# Shaping a nanobody against a CHC2-type zinc finger protein

The starting design is a 116-residue nanobody (VHH) that sits against a zinc finger CHC2-type domain-containing protein from Alphaproteobacteria bacterium BRH_c36. All structures and outcomes here are predictions from a structural model, unverified by experiment.

Target sequence, possibly one domain of the protein: MVRAMKRTTTMTVLDNIKASVPIDIALAHYGITLKVSGNRLTGVCPIHHGSNKRAFVVSADRRAWYCFGDCRRGGSVLDLVMTLENCSLSEAGDRLADRYGVKP

Starting binder: EVKLVESGGGLVQPGGSLRLSCAASGSIDNLLGIGWYRQTPGKQRDLVADIVFGTLIKYGDSVKGRFTISRDNTKNTVYLQMNSLKPEDTAVYYCYGQDEDSRRYWGQGTQVTVSS

Predicted starting complex, target first:
């Protein structure tokens, strides 16, 4: 498989981003603060903004999120930025790397 | 990539019980969520139950208290124990999974029929 374009973000950088940028730190960029619930974080989903104040959950290690409300989806910090900023994986990677200083 | 295969469906009388199994070809430890949806003809798939982050369980309102989801990591399998079955539970039951990259995986489904 041959990549047809130059990108500023590689798979190694994407792996480093997922390992280095906790979901709650990424959400702070948008002014979003979640509540502690046991070893997890919970709050209103920042994607669909439903009425369930516990619909959005962040894992104990802060590396994954999931919405139990209308979204019924989850992912990494990359998927979060892709969704909130309506951008591609490559763009989300570039933005997170620049925003938080993540190197290859 | 994960392939999901359901088994255990069948015909059962009202009030009866069935246990569904979902065998995964890849490690279920890499999945954010795994569980069950069901579908009647002409309708959308409805959540029955799922396990997210390995331990956080959610049930659909119509099955709470009657169905129990569990997983066996050594067998790479998720189970749905269905008790007190009603005719309204008649549907095709699909195993479903979601990975860390938001990819969704569906099994081919197993028929459950609750009838006298």
């Amino acid at each position: 498989m041959v990549r047809a374009m130059k990108r500023t973000t590689t798979m190694t950088v994407l792996d480093n981003i997922k390992a280095s940028v906790p979901i709650d730190i990424a959400l702070a960029h948008y002014g979003i603060t979640l509540k502690v619930s046991g070893n997890r974080l919970t709050g209103v989903c920042p994607i669909h903004h439903g009425s369930n104040k516990r619909a959005f959950v962040v894992s104990a290690d802060r590396r994954a999120w999931y919405c139990f409300g209308d979204c019924r989806r989850g992912g990494s910090v990359l998927d979060l930025v892709m969704t909130l900023e309506n951008c591609s994986l490559s763009e989300a990677g570039d933005r997170l790397a620049d925003r938080y200083g993540v190197k290859p | 990539e994960v392939k999901l295969v359901e088994s255990g469906g069948g015909l059962v009388q009202p009030g009866g019980s069935l246990r569904l199994s979902c065998a995964a070809s890849g490690s279920i430890d890499n999945l954010l969520g795994i569980g069950w949806y069901r579908q009647t003809p002409g309708k959308q798939r409805d959540l029955v139950a799922d396990i997210v982050f390995g331990t956080l369980i959610k049930y659909g309102d119509s099955v709470k208290g009657r169905f129990t989801i569990s997983r066996d990591n050594t067998k790479n399998t998720v189970y749905l124990q269905m008790n007190s079955l009603k005719p309204e539970d008649t549907a095709v039951y699909y195993c479903y999974g979601q990975d860390e990259d938001s990819r969704r995986y569906w099994g081919q489904g197993t028929q459950v029929t609750v009838s006298s």

Residues are numbered sequentially along each chain, without an antibody numbering scheme.

The binder's CDR2 lies over the target's strands: V52, F53, L56 and K58 pack against a surface that includes target V57, Y66 and F68. Binder T55 hydrogen-bonds to target R40, and binder D50 forms a salt bridge with target R72. CDR1 contributes L32, resting on target G74. CDR3 makes hydrogen bonds to the target's backbone at R72, G74 and S76, and its D101 pairs with target K18.

Each design changes a binder residue in the current lead, which at first is the starting design.

## 1. F53L

Assume F53L is introduced. Is binding predicted to drop?

Yes, it is predicted to drop. In CDR2, F53 packs against target V57, S59, A64, W65 and Y66. With leucine, the model finds no reliable placement for the binder. Leucine is also hydrophobic, but probably cannot cover this patch as the flat ring does.

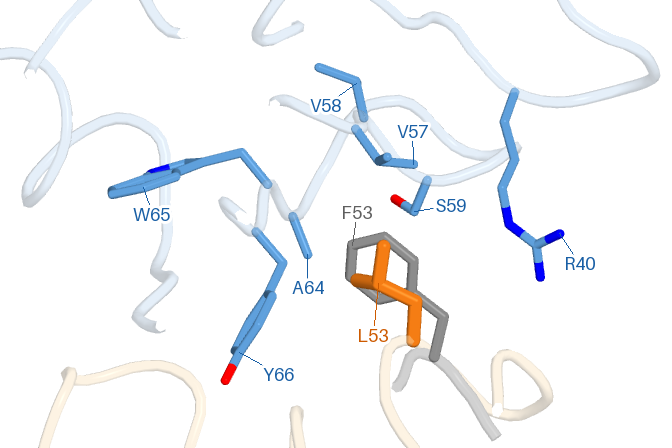
F53L beside target V57, S59, A64, W65 and Y66, with the old side chain gray, the new one orange and target residues blue. These views use one predicted model apiece and draw its polar contacts as dashes; the text follows the consensus of the predictions, so the two can differ.

## 2. S102H

Does S102H reduce how well the binder holds onto the target?

Yes, the predicted hold is reduced. S102 in CDR3 hydrogen-bonds to the backbone of target G74, while the histidine design has no dependable pose. A bulky ring may not fit where a small hydroxyl reaches the target's main chain.

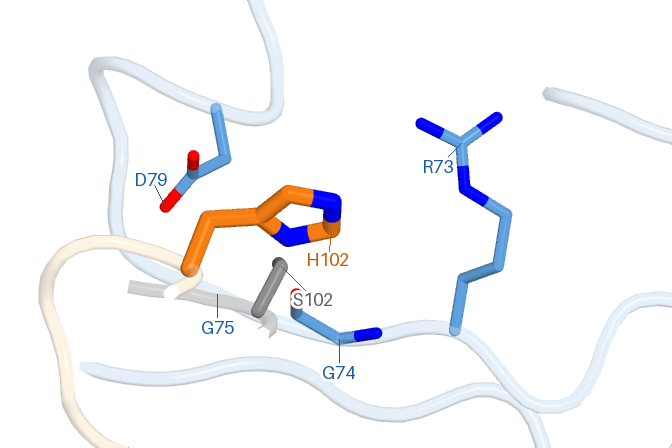
S102H near target R73, G74, G75 and D79.

## 3. L56P

Would you expect L56P to destabilise the complex?

Yes, the model suggests it is destabilised. L56 in CDR2 lies against target R40, V57 and F68, and proline leaves the binding arrangement uncertain. Proline has less reach and restricts the backbone, either of which could disturb this packing.

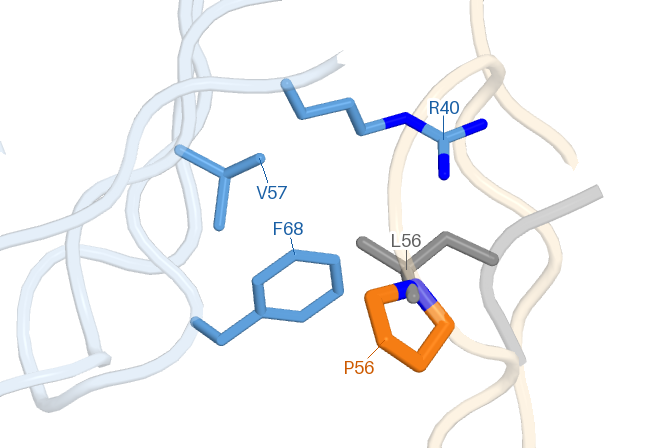
L56P, laid onto the earlier design's pose, with target R40, V57 and F68.

## 4. L56F

Should I expect L56F to leave binding intact, or alter it?

Expect it to alter binding for the worse. Phenylalanine keeps the position hydrophobic, yet the model cannot settle on a pose. The space that leucine occupies beside target R40, V57 and F68 may be poorly shaped for a rigid ring.

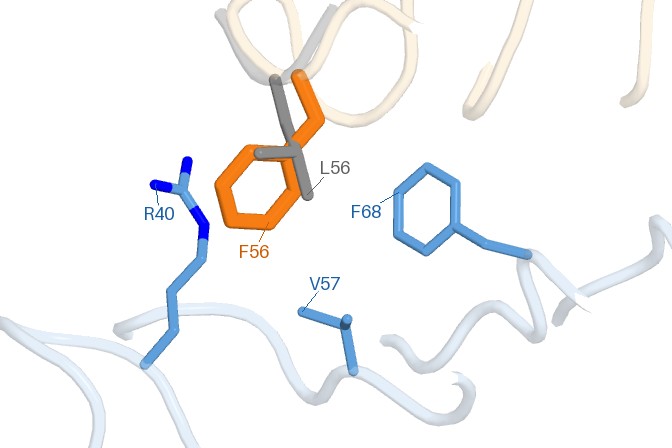
L56F beside target R40, V57 and F68.

## 5. L56I

Before I order L56I, does it hurt binding?

No, it is predicted to be essentially neutral. Isoleucine keeps the packing on target R40 and F68 but loses V57. Binder R104 also loses its hydrogen bond to the backbone of target R72. An aliphatic side chain of leucine's size seems sufficient here. With no gain, the lead keeps L56.

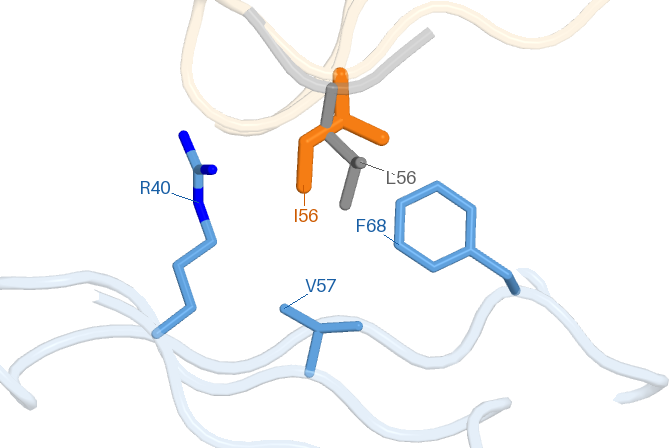
L56I beside target R40, V57 and F68.

## 6. E100Y

Suppose E100Y is made. Does predicted binding fall?

No, it rises. E100 in CDR3 touches the target through a backbone-to-backbone hydrogen bond with S76. Tyrosine keeps that bond and adds packing on target A64, which plausibly explains the gain. The salt bridge between binder D50 and target R72 drops out of this model. The design becomes the current lead, carrying E100Y forward.

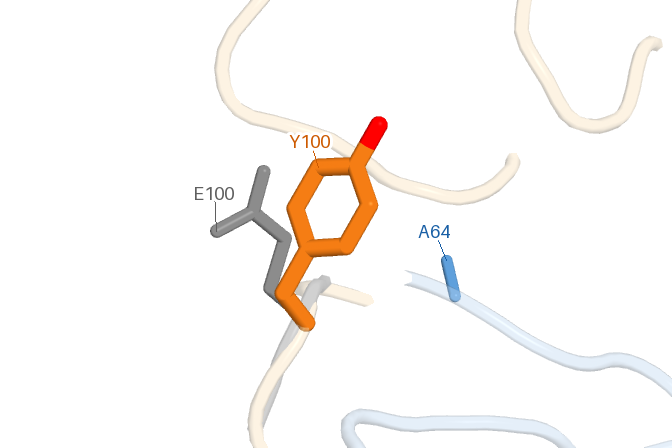
E100Y next to target A64.

## 7. L56Q

May I ask whether L56Q loosens the binder's hold?

It does, and the predicted loss is large. In the current lead, L56 packs on target R40 and F68. With glutamine, no convincing pose emerges. A polar amide is probably a poor substitute for a hydrocarbon against F68's ring and R40's long side chain.

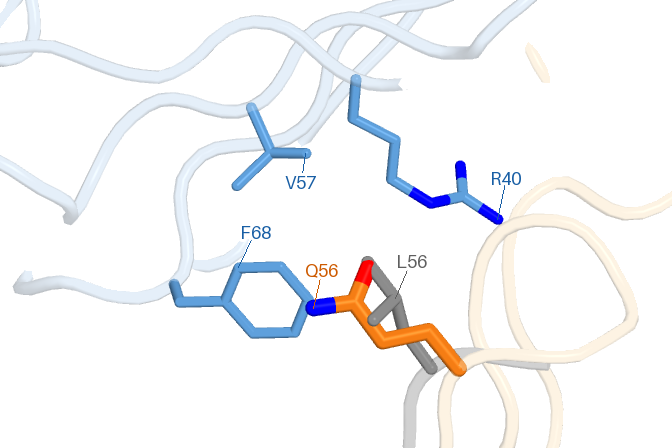
L56Q with target R40, V57 and F68.

## 8. L32W

Is L32W likely to make the complex less stable?

Yes, much less stable in the prediction. L32 in CDR1 now rests on target Y66, G74 and G75, whereas tryptophan leaves the binder without a clear placement. Glycines let a partner come very close to the backbone, and the double ring may be too large for that approach.

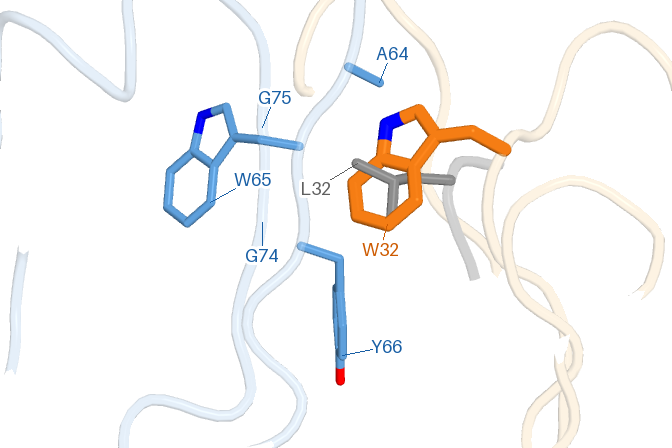
L32W near target Y66, G74 and G75.

## 9. L32Y

Would L32Y preserve binding, or shift it?

It shifts predicted binding sharply for the worse. Leucine's packing on target Y66, G74 and G75 again gives way to an uncertain pose. Tyrosine is smaller than tryptophan, but the shared outcome suggests that this spot has little room for aromatic rings.

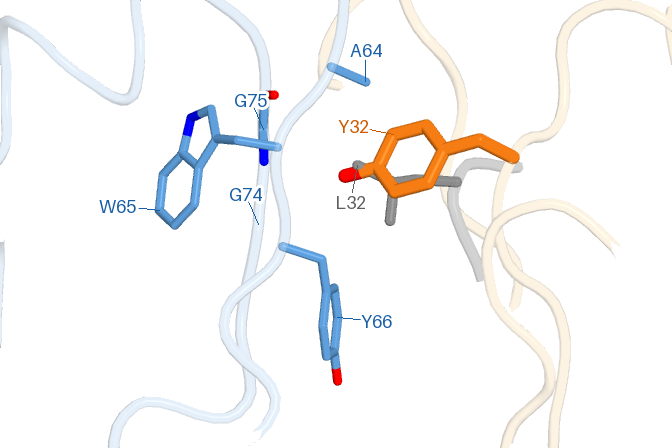
L32Y near target Y66, G74 and G75.

## 10. R104L

If R104L goes on the order sheet, does binding suffer?

No, the computed effect is about neutral. R104 in CDR3 hydrogen-bonds to the backbone of target R72, and leucine makes no consistent contact with the target. That bond therefore appears dispensable. The change is not carried forward.

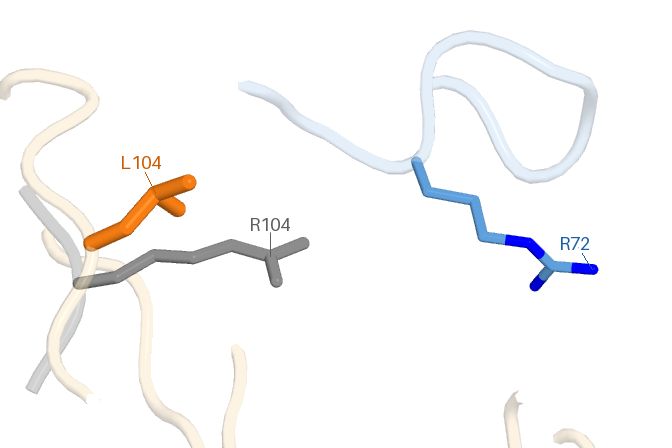
R104L near target R72.

## 11. T55D

Assume T55D is introduced. Is binding predicted to weaken?

No, it is predicted to strengthen. The hydrogen bond from T55 in CDR2 to target R40 becomes a salt bridge. Aspartate's negative charge complements the arginine, which likely outweighs binder L32 losing touch with target G75. The current lead now carries E100Y+T55D.

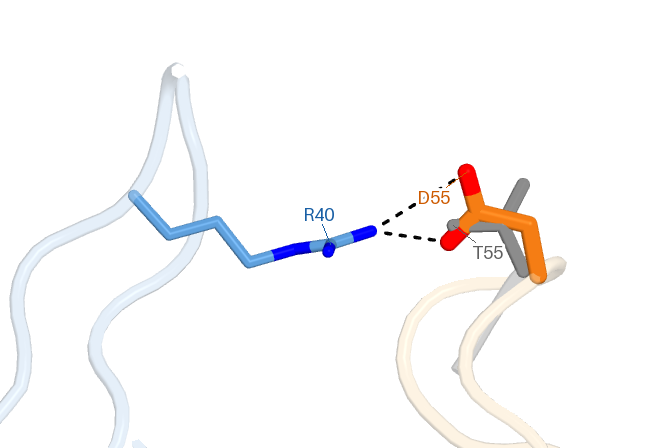
T55D next to target R40.

## 12. Y100W

Does Y100W weaken the binder's grip?

Yes, the modelled grip is far weaker. Tryptophan still packs on target A64, as tyrosine does, but the backbone hydrogen bond to target S76 disappears. The larger ring may push CDR3 out of position, so touching A64 is apparently not enough.

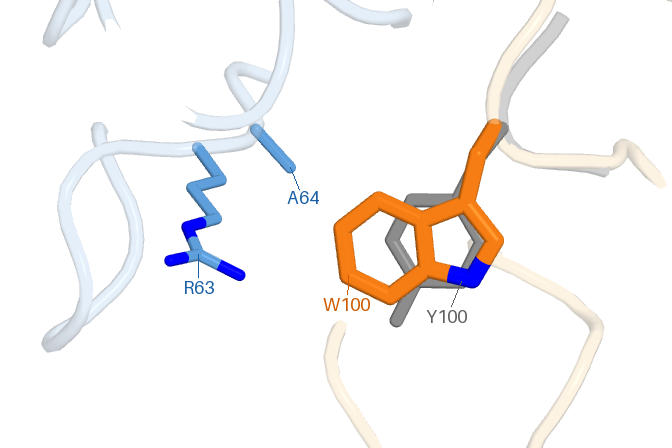
Y100W near target R63 and A64.

## 13. L32E

Would you expect L32E to unsettle the complex?

Yes, a large loss of stability is predicted. L32 packs on target Y66 and G74, and the glutamate design has no trustworthy pose. Pressing a charge against a ring and a glycine is probably costly, so polarity seems to matter here as well as size.

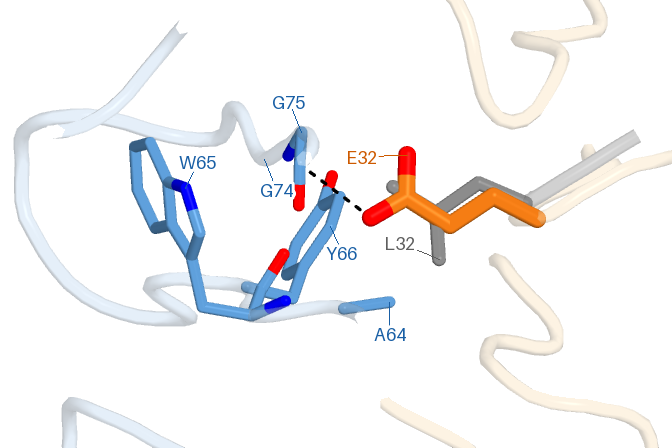
L32E near target Y66, G74 and G75.

## 14. F53W

Should I expect binding to stay intact with F53W?

No, expect it to be far worse. Phenylalanine's contacts with target V57, S59, A64, W65 and Y66 give way to an unresolved placement. Since both smaller leucine and larger tryptophan do worse, this patch seems to need a close match in shape.

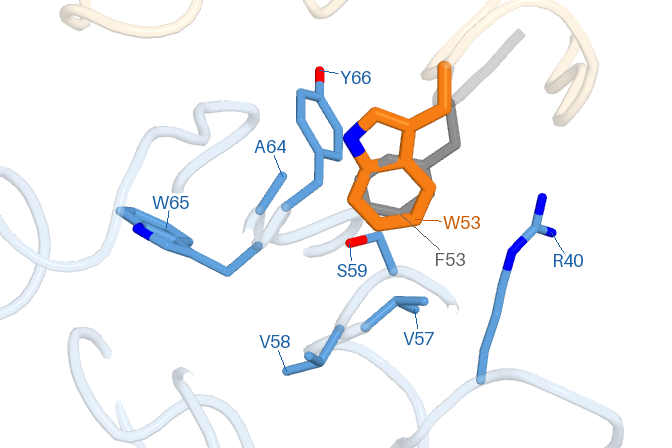
F53W beside target V57, S59, A64, W65 and Y66.

## 15. K58S

Before I order K58S, tell me: does it harm binding?

No, it is predicted to help greatly. In the current lead, K58 in CDR2 puts a positive charge close to target R72, which is also positive. Serine only grazes target F68 and R72, so the gain probably owes much to removing that repulsion. The current lead becomes E100Y+T55D+K58S.

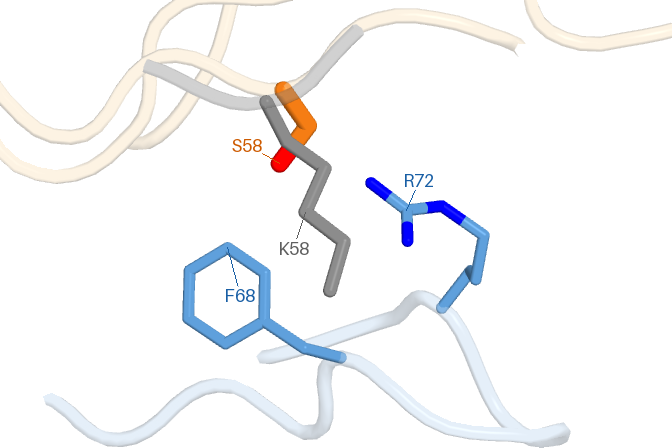
K58S near target F68 and R72.

## 16. R104E

Suppose R104E is made. Is binding predicted to decline?

No, it is predicted to stay level. Binder R104 now sits near the like charge of target R73. Glutamate could in principle attract that arginine, but it forms no lasting contact. As with leucine, the position seems to matter little, and the lead keeps R104.

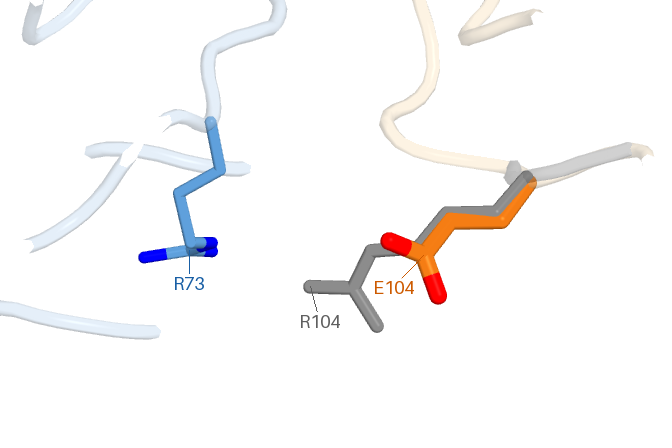
R104E near target R73.

## 17. D50Y

I hope you don't mind my asking, but does D50Y reduce the hold?

Yes, the predicted hold is reduced. D50 in CDR2 has regained its salt bridge with target R72 in the current lead, and tyrosine trades it for packing on target Y66. Binder S58 gains packing on target F68, but CDR3 loosens. Y100 loses its backbone bond to target S76, while D101 and S102 move away from target D79. The new packing apparently cannot make up for the lost salt bridge and CDR3 contacts, so D50 stays.

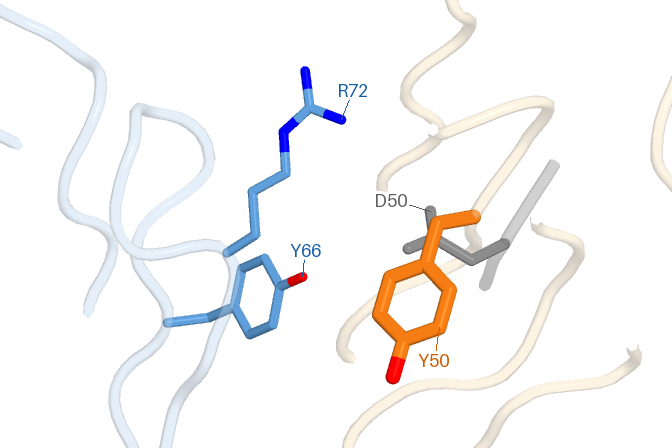
D50Y with target Y66 and R72.

## 18. L32I

Is L32I expected to destabilise the complex?

No, stability is expected to stay about the same. Isoleucine packs on target Y66 and G74 just as leucine does. Set beside the aromatic and charged replacements, this points to a need for a medium-sized aliphatic side chain. The lead keeps L32.

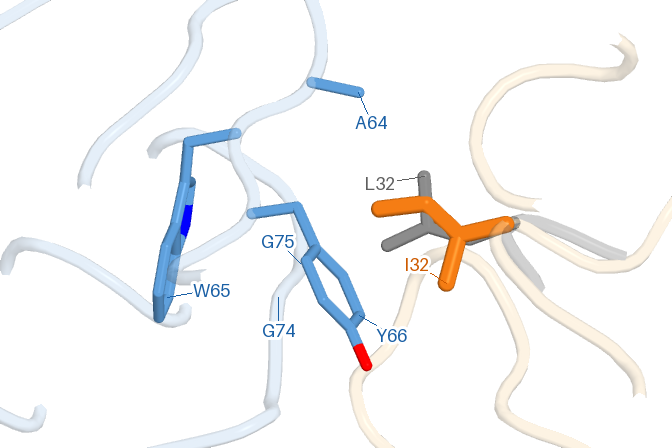
L32I near target Y66, G74 and G75.

## 19. S58A

Should I expect S58A to leave binding as it is?

No, expect it to worsen. Alanine, like serine, only brushes target F68 and R72, though binder S102 loses its packing on target D79. These contacts do not clearly explain the drop. Serine's hydroxyl may contribute something beyond the absence of a positive charge, and S58 stays.

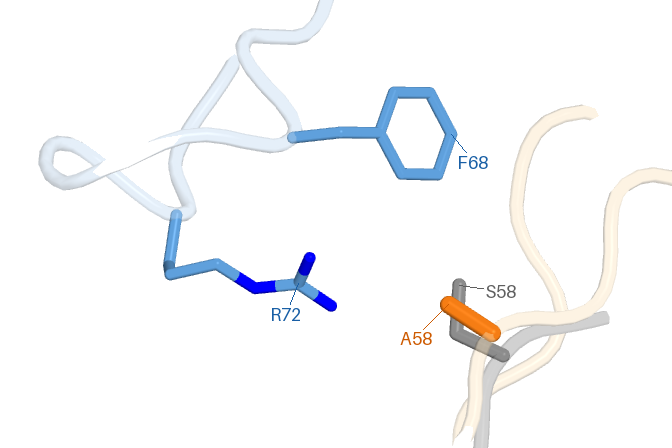
S58A near target F68 and R72.

## The resulting design

The best design overall carries T55D+K58S+E100Y. It is predicted to bind far better than the starting design, and its interface is modelled with confidence.

Final binder: EVKLVESGGGLVQPGGSLRLSCAASGSIDNLLGIGWYRQTPGKQRDLVADIVFGDLISYGDSVKGRFTISRDNTKNTVYLQMNSLKPEDTAVYYCYGQDYDSRRYWGQGTQVTVSS

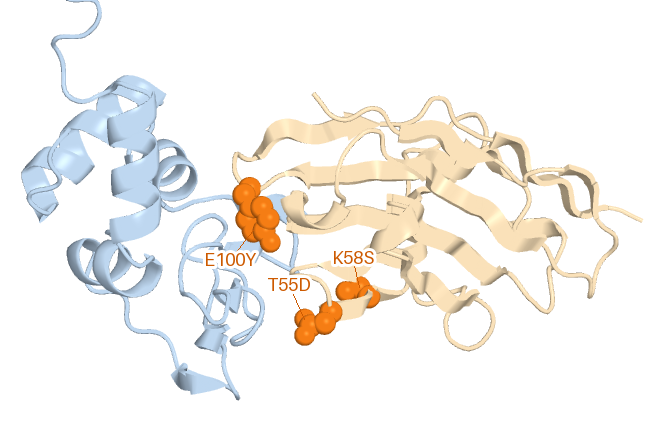
The whole final complex, with the target pale blue, the binder pale orange and the side chains that differ from the start as orange spheres.

## What this target wants from a binder

The predictions favor a closely fitted hydrophobic centre. Binder position 53 does best with phenylalanine against target V57, S59, A64, W65 and Y66, with binder V52 packing alongside. Leucine or isoleucine suits both position 32, on target Y66 and G74, and position 56, on target R40 and F68.

Around that centre, they favor charges that complement the target's arginines: aspartate at binder 55 for R40 and at binder 50 for R72. At binder 58, close to R72, serine is preferred to both lysine and alanine.

In CDR3, they favor tyrosine at 100, which reaches target A64 while keeping the backbone bond to S76, and serine at 102 for the bond to target G74. Binder Q98 and D101 also make contacts but are never varied, and position 104 tolerates arginine, leucine or glutamate.

The predictions argue against aromatic rings at binder 32, 50 and 56, tryptophan at 53 or 100, leucine at 53 and histidine at 102. They also disfavor glutamate at 32, glutamine or proline at 56, and a positive charge at 58.